# Edits to a minibinder against a Bacteroides DUF3168 protein

The target is a DUF3168 domain-containing protein from Bacteroides, possibly a single domain of it. Its site combines one face of a helix with neighbouring strands and loops.

Target sequence: MTGISVLKSIHSLLSNNTELTAIVNNKMFPLIALSDTAFPFIVYRKGSVNIEYCKDGLIADNFNVEIIVASKTYNESVEIAEIVRNTIELKKIDNIKSIRLSSATEDFNEDTYIQYLTFDTKISL

Starting binder, 71 residues in three helices: NPEFTREEKKELREKGANFLERLDSLSEEKLEVIDEKFDKAQEIMESASLSESEKYRAIRELMQEIFELMQ

Computed backbone of the complex, before any changes:
């Protein structure tokens, strides 16, 4: 299972949540959002790889996923981040046995409020 | 943005929004190339030697290459 496959599973959960899509519509982009993209939006990336758990090298069973929320107001950025967390945390989908928030940080840059969410995913064999 | 026309940006946003759904129809060979380009883009994001403008441009070029493979 590739990191892109994990992103696909998580995106399926997010895109099927009507509370989330009512706010961001379909604005969930890989890697970066183009300039002039209307707020709010979500960007997703592959997070850090935690391969130290695979001592024998047979199976990497943990992938990190980064979900980035960008909004023009702080309260909206927090609201969207909470919806994202509630939508995917502890879910089972496809080969993913659990999804847990491992890091949440905030940033403010160029009049934009940003929430960086990192999730650990545990994958079944 | 002087590097893309309005129509090119609209097309890239639409392809970006549908990126993960479009993966289902691709050959394993194309998926491997796309996965490598995705990793390359993330390495560029972490570069200490590139300006933010240079990173943005390089990542856009990789995204464009990815979308061409998905046609």
């Amino acid at each position: 299972m590739t990191g892109i496959s994990v992103l696909k599973s998580i995106h399926s959960l997010l895109s099927n949540n009507t509370e989330l899509t009512a706010i961001v519509n379909n604005k969930m982009f890989p890697l970066i959002a183009l300039s002039d993209t209307a707020f709010p939006f979500i960007v997703y990336r592959k997070g850090s790889v935690n391969i130290e758990y695979c001592k024998d090298g047979l199976i990497a069973d943990n992938f990190n996923v980064e979900i980035i929320v960008a909004s023009k107001t702080y309260n909206e950025s927090v609201e969207i981040a909470e919806i994202v967390r509630n939508t995917i945390e502890l879910k089972k989908i496809d080969n993913i046995k659990s999804i847990r928030l491992s890091s949440a940080t905030e940033d403010f840059n160029e009049d934009t409020y940003i929430q960086y969410l990192t999730f650990d995913t545990k994958i079944s064999l | 943005n002087p590097e893309f026309t309005r129509e090119e940006k609209k097309e890239l946003r639409e392809k970006g929004a549908n990126f993960l759904e479009r993966l289902d129809s691709l050959s394993e060979e194309k998926l491997e190339v796309i996965d490598e380009k995705f990793d390359k883009a993330q390495e560029i994001m972490e570069s200490a030697s590139l300006s933010e403008s240079e990173k943005y441009r390089a990542i856009r070029e990789l995204m464009q290459e990815i979308f061409e493979l998905m046609q």

All structures and effects described here are computed predictions and may not reflect real binding. Each step edits the parent, the best design so far.

## Step 1: F to Y at position 38, M to Q at position 45

With these edits, the binder is predicted to hold the target far less firmly. In the parent's second helix, F38 packs against target I4, L7, P30, L31 and K46, and M45 against L31 and R45. Both edits add polarity, but the variant cannot be placed reliably and their effects are inseparable.

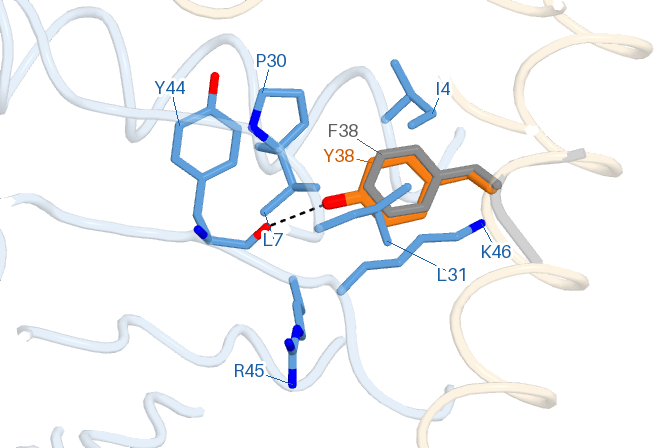
F to Y at position 38 near target I4, L7, P30 and L31, with the old side chain gray, the new orange and target residues blue. Dashes in these pictures mark polar contacts in a single prediction; some don't hold up in repeat predictions, and the text doesn't count them.

## Step 2: M to I at position 63

Predicted binding deteriorates after this third-helix edit. Isoleucine keeps methionine's contact with target I32 and adds L31, while binder Y56 loses its hydrogen bond to the target's S35 backbone. The branched side chain may fit less easily than flexible methionine.

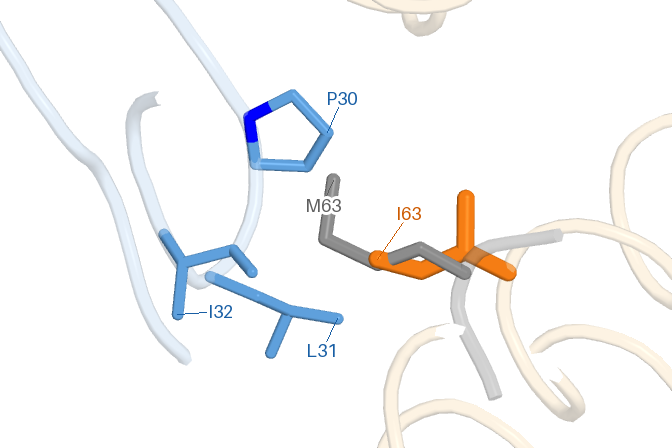
M to I at position 63, with target P30, L31 and I32.

## Step 3: L to G at position 23

The glycine variant is a far weaker predicted binder than the parent and has no dependable pose. Glycine removes the side chain covering target I4 and may also destabilize the first helix.

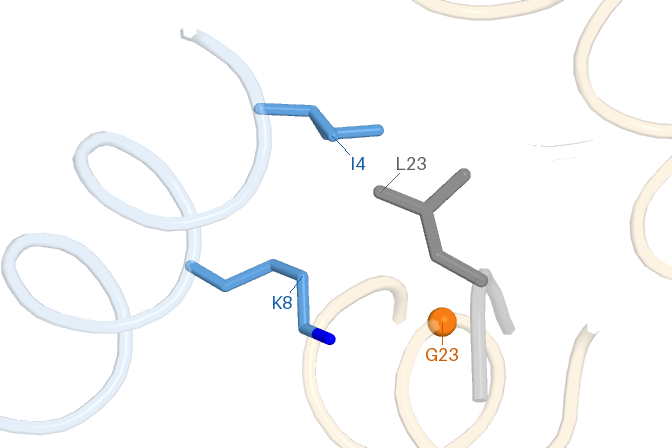
L to G at position 23, with target I4 and K8.

## Step 4: G to W at position 16

With tryptophan here, the binder is expected to hold the target about as firmly. Glycine only grazes the target, whereas tryptophan packs against its F29, P30 and L31 and hydrogen-bonds to the P30 and I32 backbone. Lost contacts from binder F19 and R60 may offset this. The parent stays.

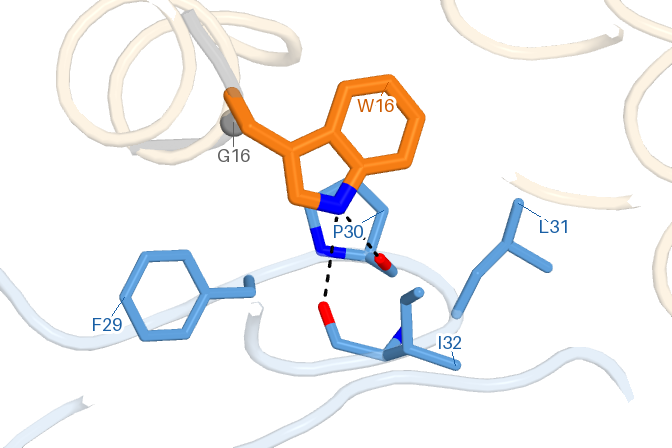
G to W at position 16, with target F29, P30, L31 and I32.

## Step 5: L to M at position 12, F to Y at position 19

Modelled binding deteriorates sharply after these first-helix edits. In the parent, L12 rests on target L34, and F19 on target P30 and Y44. The longer chain or the added hydroxyl could disturb this packing, but no reliable complex emerges to suggest which.

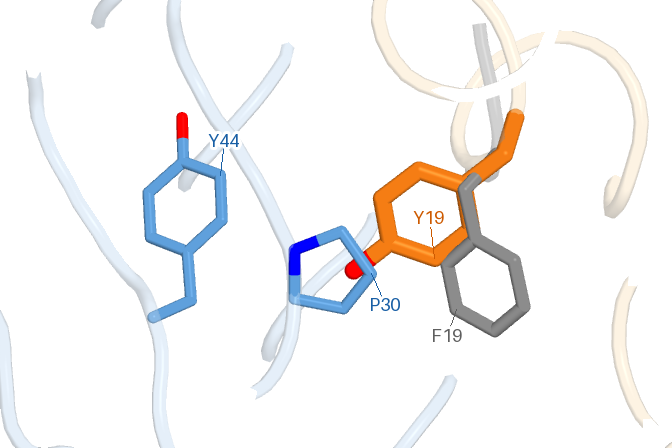
F to Y at position 19, with target P30 and Y44.

## Step 6: L to V at position 20

The valine variant is predicted to bind far more weakly than the parent, and its placement is uncertain. Leucine lies against target L7, K8, H11 and Y44, a surface that valine is probably too short to fill.

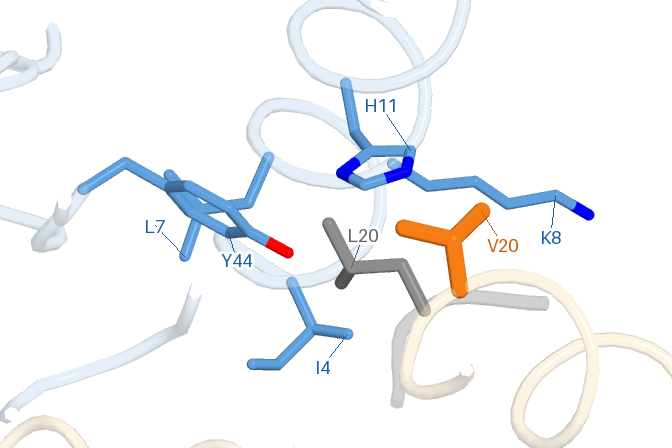
L to V at position 20, with target L7, K8, H11 and Y44.

## Step 7: A to Y at position 17, D to L at position 35

With this pair, the binder's computed hold is far weaker, with no convincing pose. Tyrosine adds bulk where A17 meets target N26. Leucine cannot replace the salt bridge to target K46 made by D35, which also touches target I4. Either edit could be responsible.

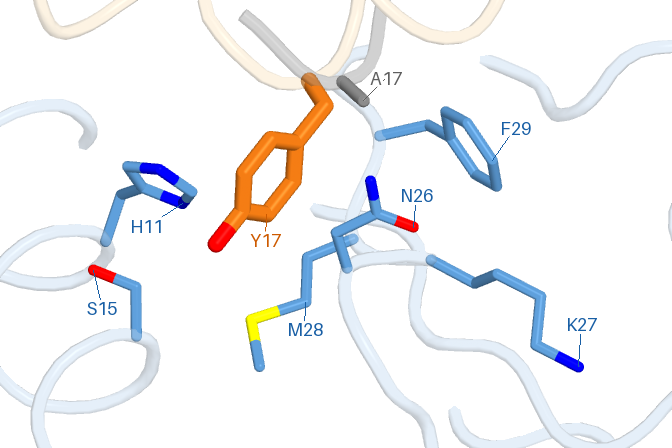
A to Y at position 17, with target H11, N26, M28 and F29.

## Step 8: D to E at position 39

Predicted binding deteriorates after this edit. Glutamate keeps aspartate's salt bridge to target K46 and adds packing there, but binder Y56 and R60 lose contacts with target S35 and L34. The longer acid may shift the binder.

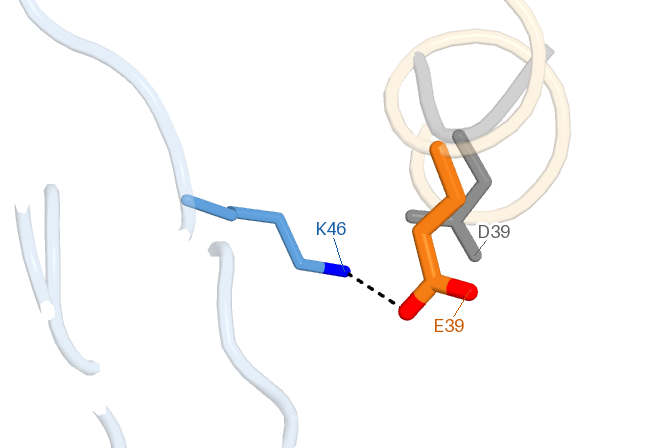
D to E at position 39, with target K46.

## Step 9: L to V at position 12, L to F at position 20

This variant is a stronger predicted binder and becomes the parent. V12 still touches target L34, while F20 keeps leucine's partners and also reaches target P30. Binder Y56 loses its contacts, so that loss need not be harmful. The ring plausibly fills its site better, though neither edit is tested alone.

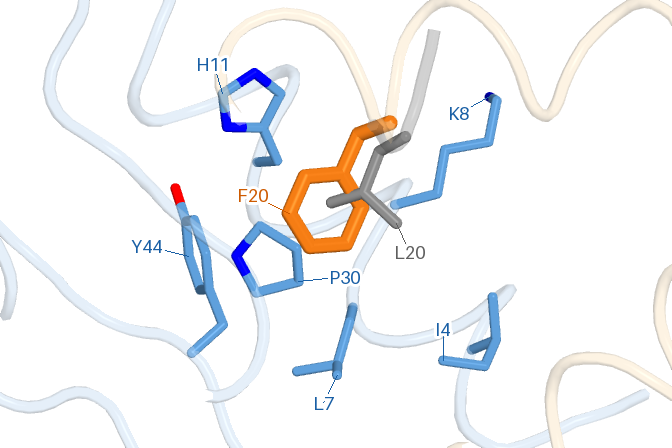
L to F at position 20, with target L7, K8, H11, P30 and Y44.

## Step 10: R to A at position 60

With alanine here, the binder is predicted to hold the target more firmly, and the edit is carried forward. Neither this parent's arginine nor the alanine touches the target consistently. Binder K9 gains a salt bridge to target D36, and binder I59 and M63 gain packing on target I32 and L31, suggesting an indirect benefit.

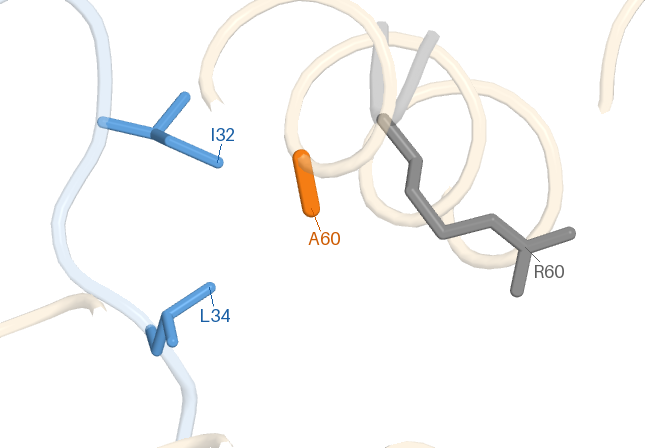
R to A at position 60, with target I32 and L34.

## Step 11: F to Y at position 20

Computed binding deteriorates after this edit. Tyrosine keeps the ring's contacts and touches target P30, which F20 no longer does in this parent, but binder F38 loses target L7. The hydroxyl may be awkward to accommodate.

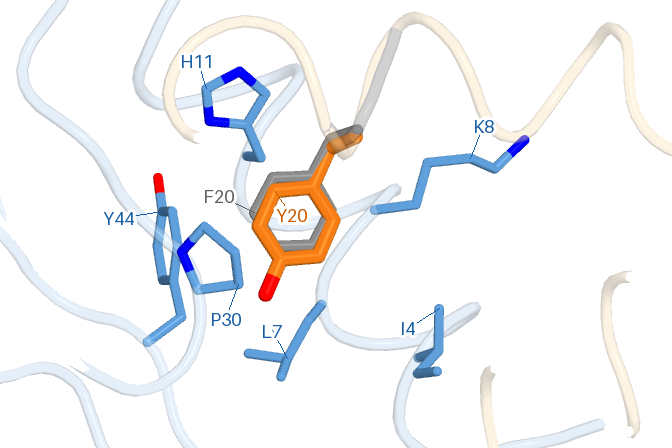
F to Y at position 20, with target L7, K8, H11, P30 and Y44.

## Step 12: F to H at position 38

The histidine variant is a far weaker predicted binder than the parent. It retains target I4, L31 and K46 but loses L7, P30 and R45. The smaller, polar ring seems poorly suited to this largely hydrophobic patch.

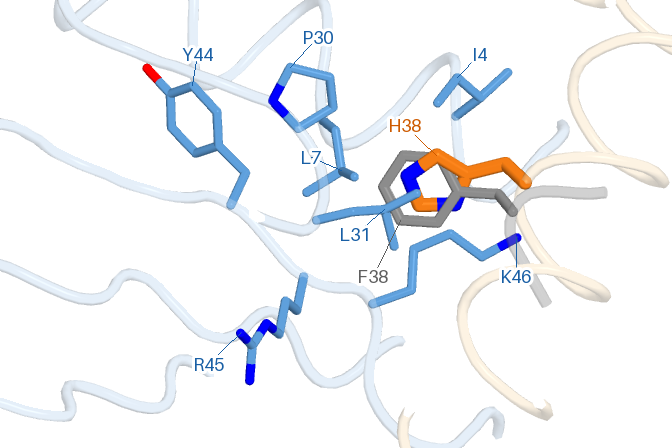
F to H at position 38, with target I4, L7, P30, L31, R45 and K46.

## Step 13: K to Y at position 9

With tyrosine here in the first helix, the binder is expected to hold the target far less firmly. Packing on target L34 persists, but the salt bridge to target D36 gives way to a hydrogen bond and packing. Positive charge probably suits this acidic loop residue better.

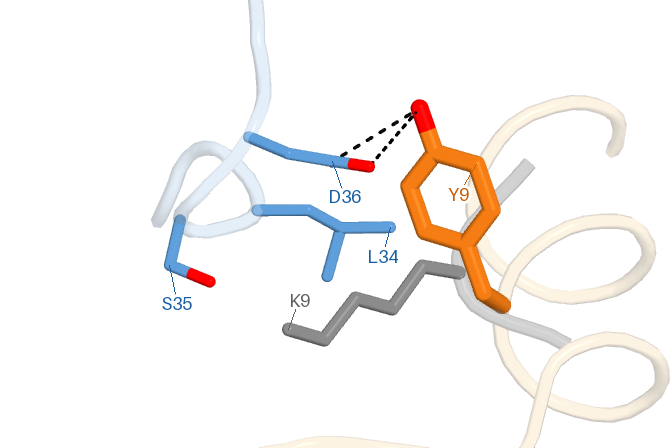
K to Y at position 9, with target L34, S35 and D36.

## Step 14: Q to E at position 42

Modelled binding deteriorates after this edit. Glutamine packs against target L31, R45 and K46 and donates a hydrogen bond to the K46 backbone. Glutamate loses these contacts and lies near target E66, where repulsion is likely.

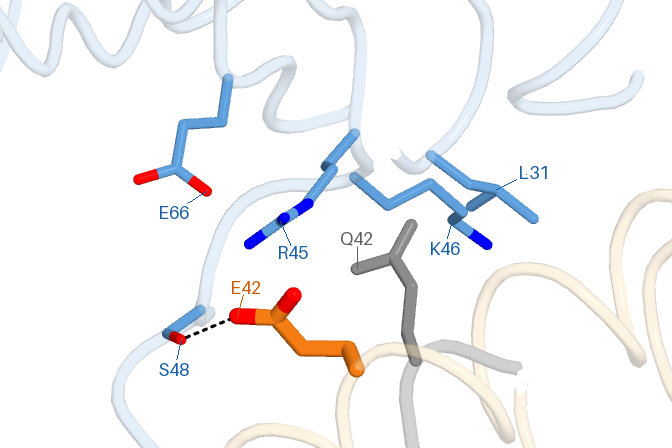
Q to E at position 42, with target L31, R45, K46 and E66.

## Step 15: M to F at position 45

The phenylalanine variant is about equal to the parent in predicted binding and is not kept. It still packs on target R45 and exchanges target L31 for I32, apparently trading one hydrophobic contact for another.

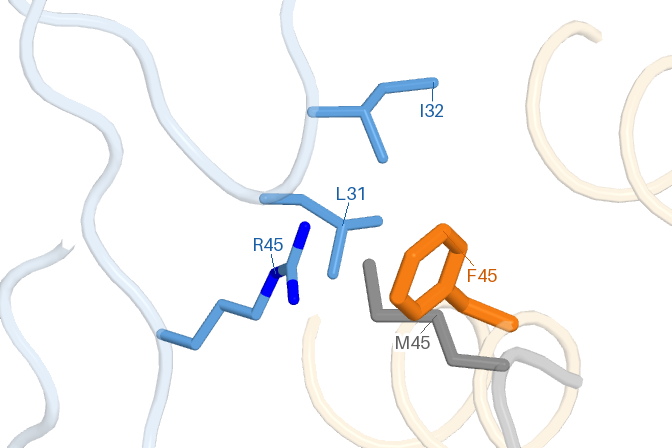
M to F at position 45, with target L31, I32 and R45.

## Step 16: M to H at position 45

With histidine here, the binder is predicted to hold the target more firmly, and this variant becomes the parent. Histidine gives up target L31 but both packs against and hydrogen-bonds to target R45. Binder Q42 and D35 also gain hydrogen bonds to target E66 and K46. Since phenylalanine brings no gain, the ring's polarity probably matters.

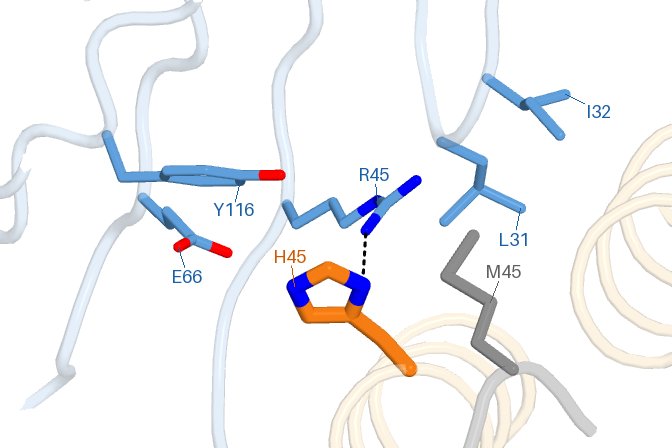
M to H at position 45, with target L31, R45, E66 and Y116.

## Step 17: D to S at position 39

Predicted binding deteriorates sharply after this edit. Aspartate forms a salt bridge with target K46 and touches target S48, whereas serine offers only a hydrogen bond to K46. Binder K9 also loses its bonds to target S35 and D36. Together with step 8, this suggests a preference for a short acid.

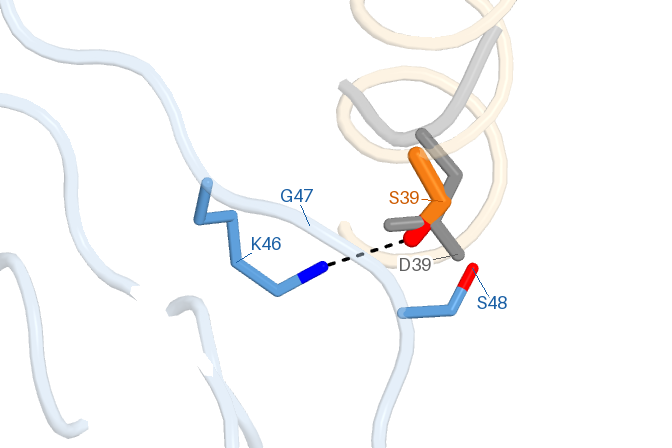
D to S at position 39, with target K46, G47 and S48.

## The final design

The best design comes from step 16 and carries L to V at position 12, L to F at position 20, M to H at position 45 and R to A at position 60. It is predicted to bind far more strongly than the starting binder, with a confidently modelled interface.

Final sequence: NPEFTREEKKEVREKGANFFERLDSLSEEKLEVIDEKFDKAQEIHESASLSESEKYRAIAELMQEIFELMQ

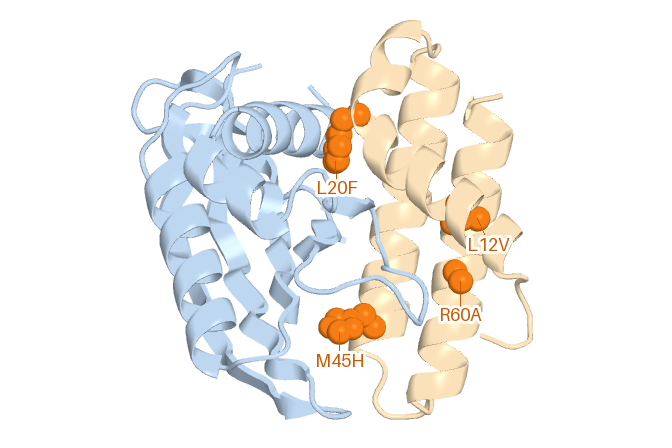
The final complex, with the target pale blue, the binder pale orange and side chains that differ from the start as orange spheres.

## What this target wants from a binder

The predictions favor hydrophobic side chains over target I4, L7, P30 and Y44, supplied by binder F20, L23 and F38. Binder V12, Y56, I59 and M63 cover the target loop at L31, I32 and L34, and alanine is preferred to arginine at position 60.

Around this packing, they favor matched polar groups: binder K9 for target D36, aspartates at positions 35 and 39 for target K46, neutral Q42 beside target E66, and H45 against target R45.

They disfavor shrinking binder positions 20 or 23, polar rings at 20 or 38, isoleucine at 63, an acid at 42, loss of charge at 9 or 39, and a longer acid at 39. Extra contacts alone, as with tryptophan at position 16, need not improve predicted binding.